# Single substitutions in a nanobody against a putative cysteine protease

Target, a putative cysteine protease or one domain of it: MVNLPVPYLSQNDNQNNPSGSCNVTSMAMVCKFLHPSRNFGKTNKSEQLEDFIYRDFLNRGLSRHNPHDMDEWFKLNKVASVFDGSATLEDIKAHLDRGYPVIIHGYFTAFGHIVVVTGYDETGLIINDPYGEYPYKNWNTGEGVHYSYDLINRTCNIDGIWAHFPFIED

Starting nanobody (VHH), 118 residues: EVQLQESGGGLVQAGGSLRLSCAASGSNFRINVFGWYRQAPGKQREVVAVIDGGGDTDYVDSVKGRFTISRDNAKNTVYLQMNSLKPEDTAVYYCNVNGPFPRFINEWGKGTLVTVSS

Modelled complex:
């Protein structure tokens, strides 16, 4: 059982594309957890980190829809990370056991969605979902929601899981 | 897999308009993410506009309010309507497609030249 204290961020209050910014919002949660005092080049203290990351993707010519560009953004901003397009639940749990969150992709919506895995128990994954709680019908917070392993396998595990494994280098 | 064919480039005077088209072949058009990128001589390729499967759009700041990306799922075609063109919009414009989870696709068209004269 793991439950990492990853700061929760909602995409729904973003200035930039709140309906489609799960990618940068999930990245911002990881950045705040792993590097809480780093500003990543953001100079406007009132701007949300996820809105800065959104603009920085555009400024760098990177696509927030491309998982390799998500890892390139991490690399350019000195956040260690590895993308694996065929990860397993065991890989995810092992990374969480090391004290690091995982970003995963899944069909939680019709066009794909991105969330932060913050922990696990015997029944499922503990997740910060930037959009809210699946199936998104009751305006419930996405903070620390429990998604069953059955749901994860149906939505995220199609010939493996698309996962980003951020970490702190020794 | 997915093949992209751009059209609609040409020479236009500043203040004018052009509409670029990107015809896509292959499966999964409705869920794919499409983008227009441009590359001026001696410069890096930059994003211009992106549209996802749900119709949500992104624009680089320099084209907001002037350019509109759209898609026609019945025709498997993505468009870039370019209004109020400026000489600095002169570039080769490329269509791009990314496939979402679970299959990674990243394909580019051959490009179409847009020249904006002052």

The structures and binding outcomes described here were all computed, not measured. Numbering runs sequentially along each chain, without an antibody scheme.

The site was formed largely by target loops, with a few helical residues. In the starting model, the nanobody's CDR3 placed Phe101 among target His105, Gly106, Tyr107, Cys156, Ile158 and Trp162. Its neighbour Pro102 rested on target Ile158, and Phe104 lay against target Asn66, Pro67, His68 and Trp162.

In CDR2, Asp56 hydrogen-bonded to target Ser19, while Asp58 hydrogen-bonded to target Asn17 and Tyr54 and formed a salt bridge with target Arg64. CDR1 Val33 met target His65, and framework Val47 met target Leu58.

Each round made one substitution in the parent sequence, meaning the best design up to that point, and was compared with that parent.

## Round 1: Arg103His

Given Arg103His in CDR3, the model expected improved binding. Arginine had only grazed target Trp162, and histidine brushed both Trp162 and Asp159. Such light contacts did little to explain the gain, though a compact ring may have suited this edge of the interface. His103 was carried forward.

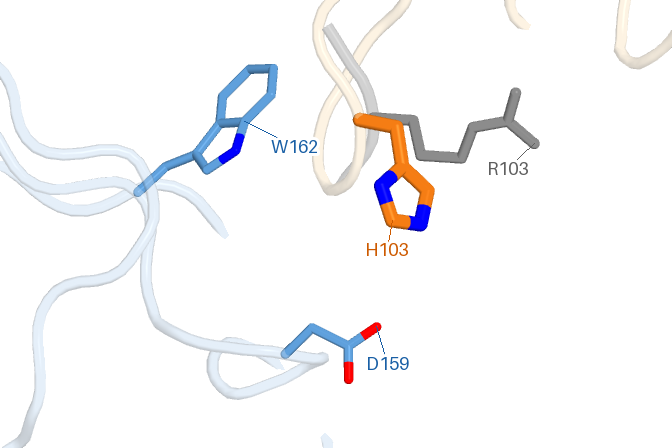
Arg103His beside target Asp159 and Trp162, with the old side chain gray, the new one orange and target residues blue. Only one of the repeated predictions is pictured each time, with dashes for its possible hydrogen bonds; the discussion ignores those that don't recur across predictions.

## Round 2: Gly54Arg

Gly54Arg, applied to CDR2, yielded a much tighter predicted binder. Glycine had scarcely reached target Phe111, whereas arginine lay against it. A long side chain ending in a flat, positively charged group is a good partner for an aromatic ring, which may account for the gain. Arg54 joined the parent sequence.

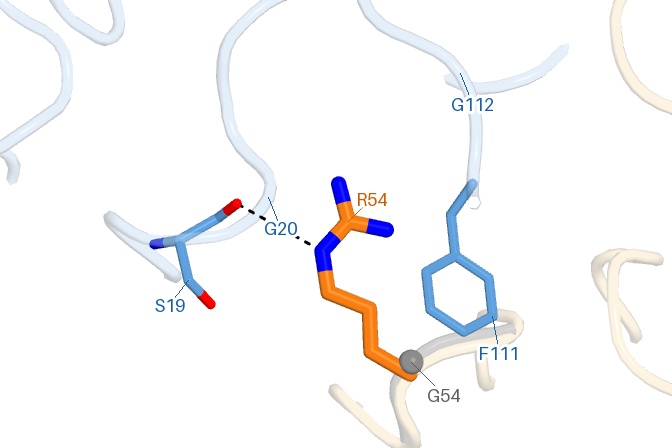
Gly54Arg with target Ser19, Gly20, Phe111 and Gly112.

## Round 3: Phe101Gly

Phe101Gly probably left the nanobody binding less tightly, according to the model. Removing the ring emptied the pocket between target His105 and Trp162, leaving only a faint contact with target Tyr107, and the nanobody shifted.

In the new pose, its Ile31, Tyr37 and Val47 found target Tyr107, Asp69 and Gly61, respectively. However, Val47 left target Leu58, and CDR2 lost its hydrogen bonds to target Ser19 and Asn17. The ring appeared to anchor the whole pose, and Phe101 stayed.

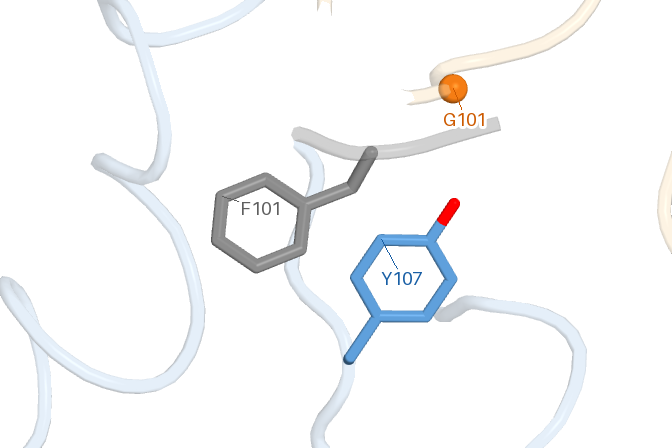
Phe101Gly near target Tyr107, with the old binder laid onto the new pose.

## Round 4: Gly99Glu

With Gly99Glu in CDR3, predicted binding was diminished. Both residues made only marginal contact with target Trp162, so the added charge gained no partner, and the nanobody's Asp58 lost its hydrogen bond to target Asn17. A side chain here may have disturbed the loop's shape. Glycine was retained.

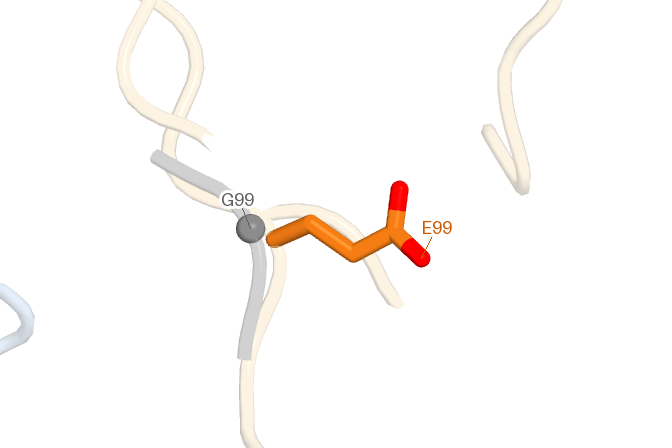
Gly99Glu, with no target residue close enough to be drawn.

## Round 5: Arg54Asn

Arg54Asn yielded a looser binder in the prediction. Asparagine still lay against target Phe111, so contact with that ring was not enough by itself. The shorter, neutral amide presumably lacked arginine's reach and its attraction to an aromatic face. The parent kept Arg54.

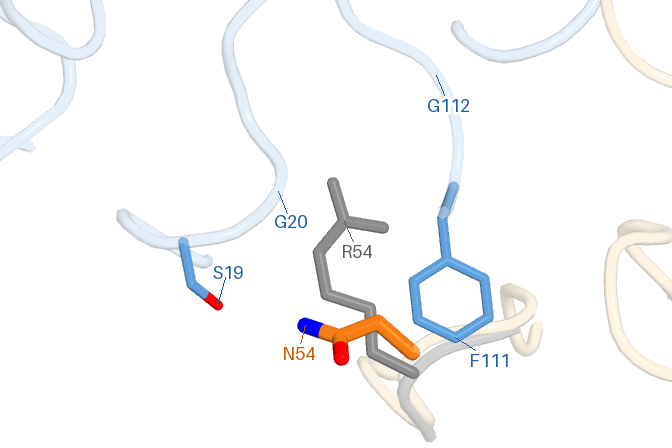
Arg54Asn with target Ser19, Gly20, Phe111 and Gly112.

## Round 6: Pro102Gly

Pro102Gly was predicted to leave the nanobody binding far less tightly. Proline had rested on target Ile158 and made a backbone hydrogen bond to target Trp162. With glycine, the model could not place the nanobody reliably. Trading the most constrained residue for the most flexible may have loosened the CDR3 tip, and proline stayed.

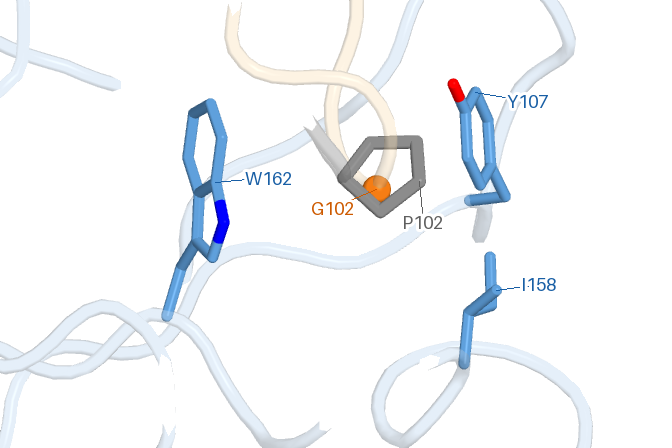
Pro102Gly with target Tyr107, Ile158 and Trp162.

## Round 7: Arg54Leu

Given Arg54Leu, the model expected greatly diminished binding. Arginine's contact with target Phe111 gave way to a complex too uncertain to interpret. Since leucine fared even worse than asparagine, the position seemed to need length and charge or polarity more than a hydrophobic surface. Arg54 remained.

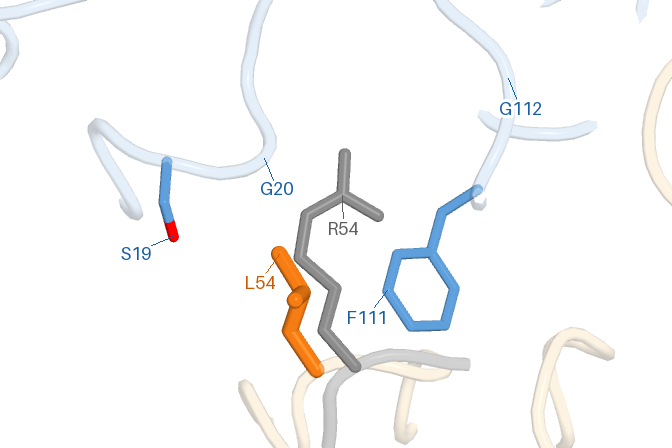
Arg54Leu with target Ser19, Gly20, Phe111 and Gly112.

## Round 8: Phe101Leu

Phe101Leu yielded a far looser predicted binder. Leucine kept the contacts with target Gly106, Tyr107 and Trp162, including the backbone hydrogen bond to Tyr107, but no longer met His105, Cys156 or Ile158. The nanobody's Asp58 also stopped resting against target Tyr54.

The branched side chain apparently underfilled the pocket, although the contacts did not explain why it cost more than glycine had. The substitution was dropped.

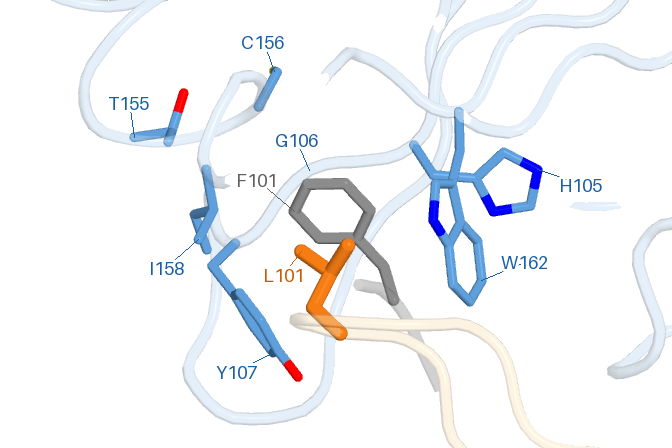
Phe101Leu among target His105, Gly106, Tyr107, Thr155, Cys156, Ile158 and Trp162.

## Round 9: Phe101Tyr

Phe101Tyr probably left the nanobody binding more tightly, as modelled. Tyrosine preserved most of the ring's contacts and added hydrogen bonds to the backbone of target Cys156, Asn157, Ile158 and Gly160. The nanobody's Pro100 also settled against target Phe111.

Position 101 lost its hold on target Tyr107, and Pro102 lost its backbone bond to target Trp162. The hydroxyl plausibly outweighed these losses by satisfying backbone groups lining the pocket. Tyr101 entered the parent sequence.

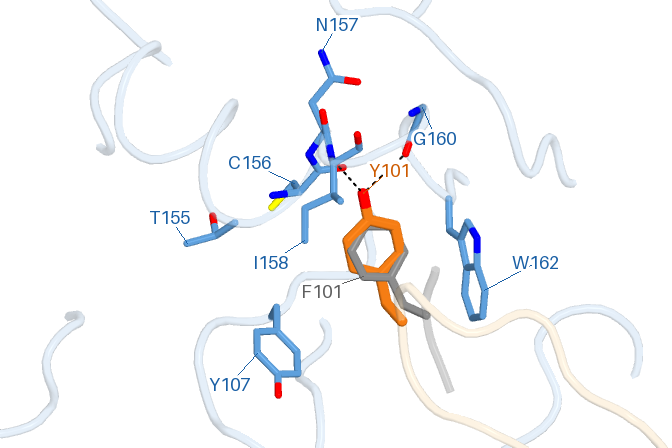
Phe101Tyr among target Tyr107, Thr155, Cys156, Asn157, Ile158, Gly160 and Trp162.

## Round 10: Pro102Trp

With Pro102Trp, expected binding was sharply diminished. Tryptophan kept the contact with target Ile158 and added one with Tyr107, which the nanobody's Tyr101 also regained. However, Tyr101 lost its bond to the target Cys156 backbone, Asn98 its bond to target Ser63, and Pro100 its contact with target Phe111. As with glycine, removing proline seemed to unsettle the loop. Pro102 was kept.

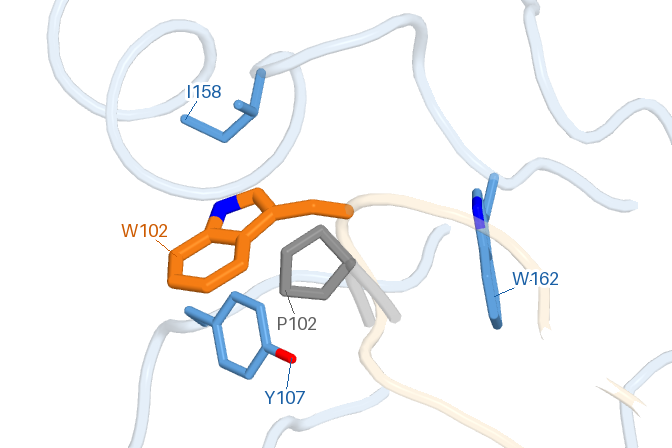
Pro102Trp with target Tyr107, Ile158 and Trp162.

## Round 11: Asn98Asp

Asn98Asp, applied to CDR3, yielded a much looser binder in the model. Asparagine had hydrogen-bonded to target Ser63 and lain against His65, while aspartate gave no dependable placement of the nanobody. The two are nearly the same shape, which pointed to the cost of burying a negative charge. The parent was unchanged.

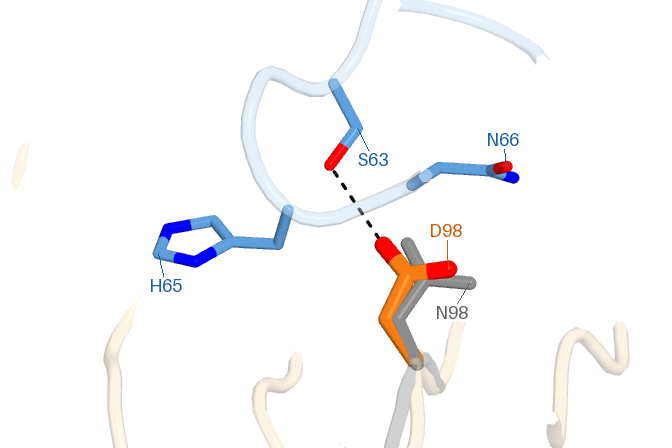
Asn98Asp with target Ser63, His65 and Asn66.

## Round 12: Tyr101His

Tyr101His was predicted to leave binding far weaker. Histidine hydrogen-bonded to the backbone of target Cys156, Gly160 and Trp162, and backbone bonds returned from position 101 to target Tyr107 and from Pro102 to target Trp162.

The smaller ring, however, no longer lay against target His105, Gly106, Cys156 or Ile158. The nanobody's Asn98 and Pro100 also let go of target Ser63 and Phe111. Hydrogen bonds apparently could not replace a filled pocket, and Tyr101 stayed.

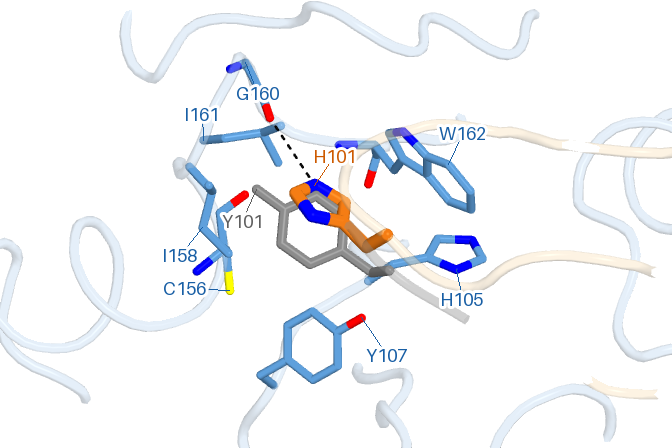
Tyr101His among target His105, Tyr107, Cys156, Ile158, Gly160, Ile161 and Trp162.

## Round 13: Pro100Tyr

Given Pro100Tyr in CDR3, the model expected diminished binding. Proline had contacted only target Phe111. Tyrosine instead met target His105, Tyr107, Gly112 and Trp162, and hydrogen-bonded to His105 and the His113 backbone.

Meanwhile, the nanobody's Tyr101 traded target His105 and Gly106 for Tyr107, Pro102 regained its bond to target Trp162, and Asn98 lost target Ser63. The added contacts may not have repaid the loss of proline's rigidity. Pro100 was retained.

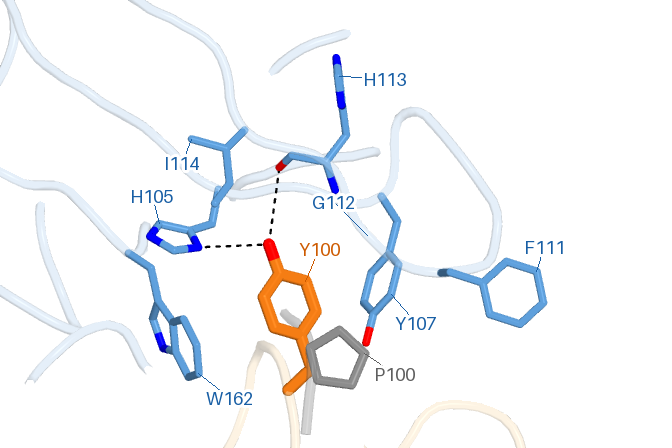
Pro100Tyr among target His105, Tyr107, Phe111, Gly112, His113, Ile114 and Trp162.

## Round 14: Gly99Trp

Gly99Trp yielded a far looser predicted binder. Despite its bulk, tryptophan only skimmed target Trp162, as glycine had. The nanobody's Arg54 gained a hydrogen bond to the target Ser19 backbone, but Asn98 lost its bond to target Ser63. Together with the glutamate result, this suggested that the loop needed glycine's small size or backbone freedom. Gly99 remained.

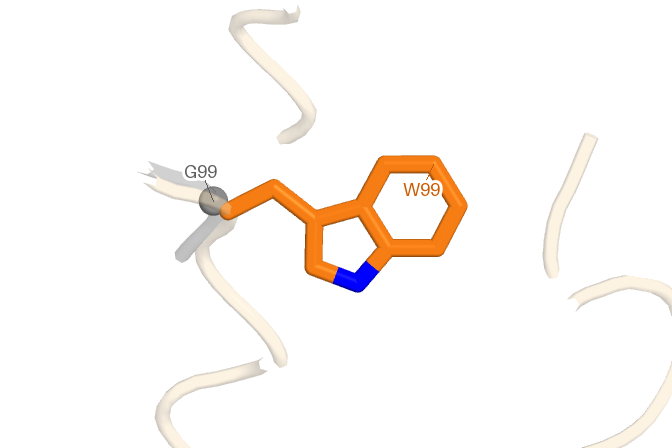
Gly99Trp, with no target residue near enough to be drawn.

## Round 15: Asn98Leu

Asn98Leu probably left the nanobody binding more tightly, by the model's estimate. Leucine gave up the hydrogen bond to target Ser63 but lay against both His65 and Asn66, and the nanobody's Asp52 also came to rest on target His65. Tyr101 regained its contact and backbone bond with target Tyr107 while leaving His105 and Gly106, and Pro100 left target Phe111.

The Ser63 bond was thus dispensable, and a neutral, medium-sized side chain seemed to fit well here. Leu98 was carried forward.

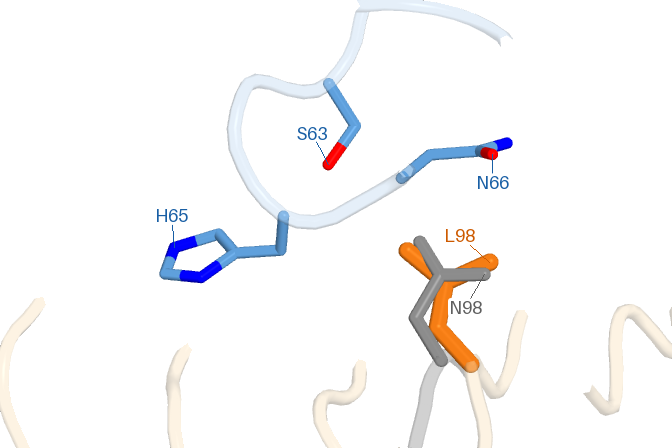
Asn98Leu with target Ser63, His65 and Asn66.

## Round 16: Leu98Phe

With Leu98Phe, predicted binding was greatly diminished. Phenylalanine extended leucine's contacts with target His65 and Asn66 to Pro67. The nanobody's Tyr101 returned to target His105 and Gly106 but lost Ile161 and its backbone bond to Tyr107, and Pro102 lost its bond to target Trp162. The larger ring may have pushed CDR3 out of position. Leucine was kept.

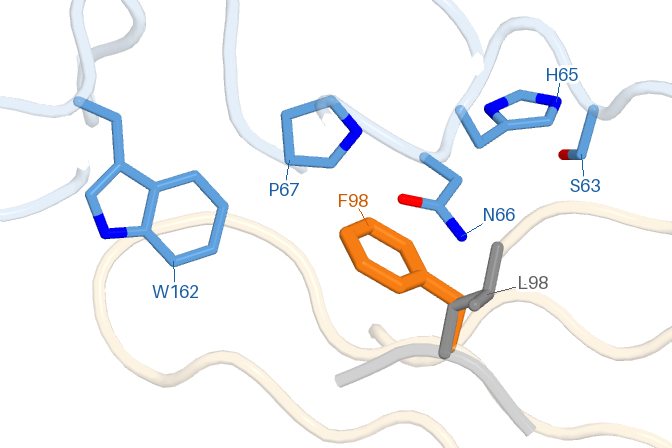
Leu98Phe with target Ser63, His65, Asn66, Pro67 and Trp162.

## Round 17: Pro102Thr

Pro102Thr yielded a much looser binder in the prediction. Threonine contacted target Ile158 and Tyr107 but lacked proline's backbone bond to Trp162. The neighbouring Tyr101 swung toward target His105, Gly112 and Ile114, away from the Tyr107 ring and from Cys156. Small, large and polar replacements had now all fared poorly, consistent with proline shaping the loop that presented Tyr101. The substitution was dropped.

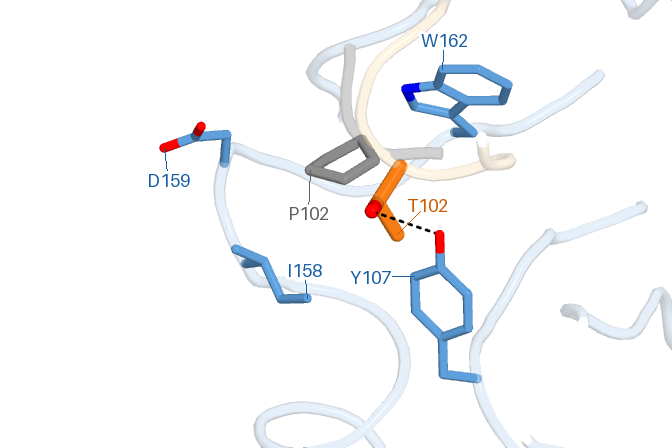
Pro102Thr with target Tyr107, Ile158, Asp159 and Trp162.

## The final design

The best design combined Gly54Arg, Asn98Leu, Phe101Tyr and Arg103His. It was predicted to bind far better than the starting nanobody, and its interface was modelled with confidence.

Final sequence: EVQLQESGGGLVQAGGSLRLSCAASGSNFRINVFGWYRQAPGKQREVVAVIDGRGDTDYVDSVKGRFTISRDNAKNTVYLQMNSLKPEDTAVYYCNVLGPYPHFINEWGKGTLVTVSS

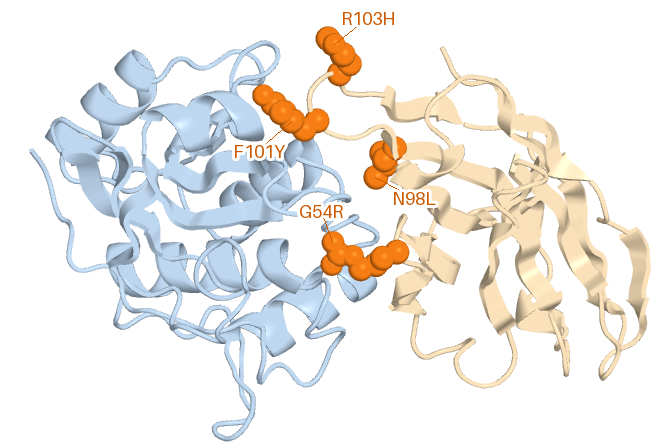
The whole final complex, with the target pale blue, the binder pale orange and side chains that differ from the start as orange spheres.

## What this target wants from a binder

The predictions favored a large aromatic anchor at nanobody position 101. Tyrosine did best, finally lying among target Tyr107, Cys156, Ile158, Ile161 and Trp162 and hydrogen-bonding to the backbone of that pocket. Around it, they favored Gly99, Pro100 and Pro102, probably for loop shape. Leucine was preferred at 98, against target His65 and Asn66, and histidine over arginine at 103, against target Asp159.

In CDR2, the predictions favored long, positively charged Arg54, which in the final model lay on target Phe111 and hydrogen-bonded to the Ser19 backbone. The nanobody's Val33, Val47, Asp56, Asp58 and Phe104 held their starting contacts in that model, but were never varied, so their best side chains remained unknown.

The predictions disfavored smaller residues at 101, asparagine or leucine at 54, negative charge or an aromatic ring at 98, side chains at 99, and replacing either CDR3 proline. Bulkier residues at 98, 100 and 102 touched more of the target yet lowered predicted binding, so an added contact was best judged by what happened to the rest of the loop.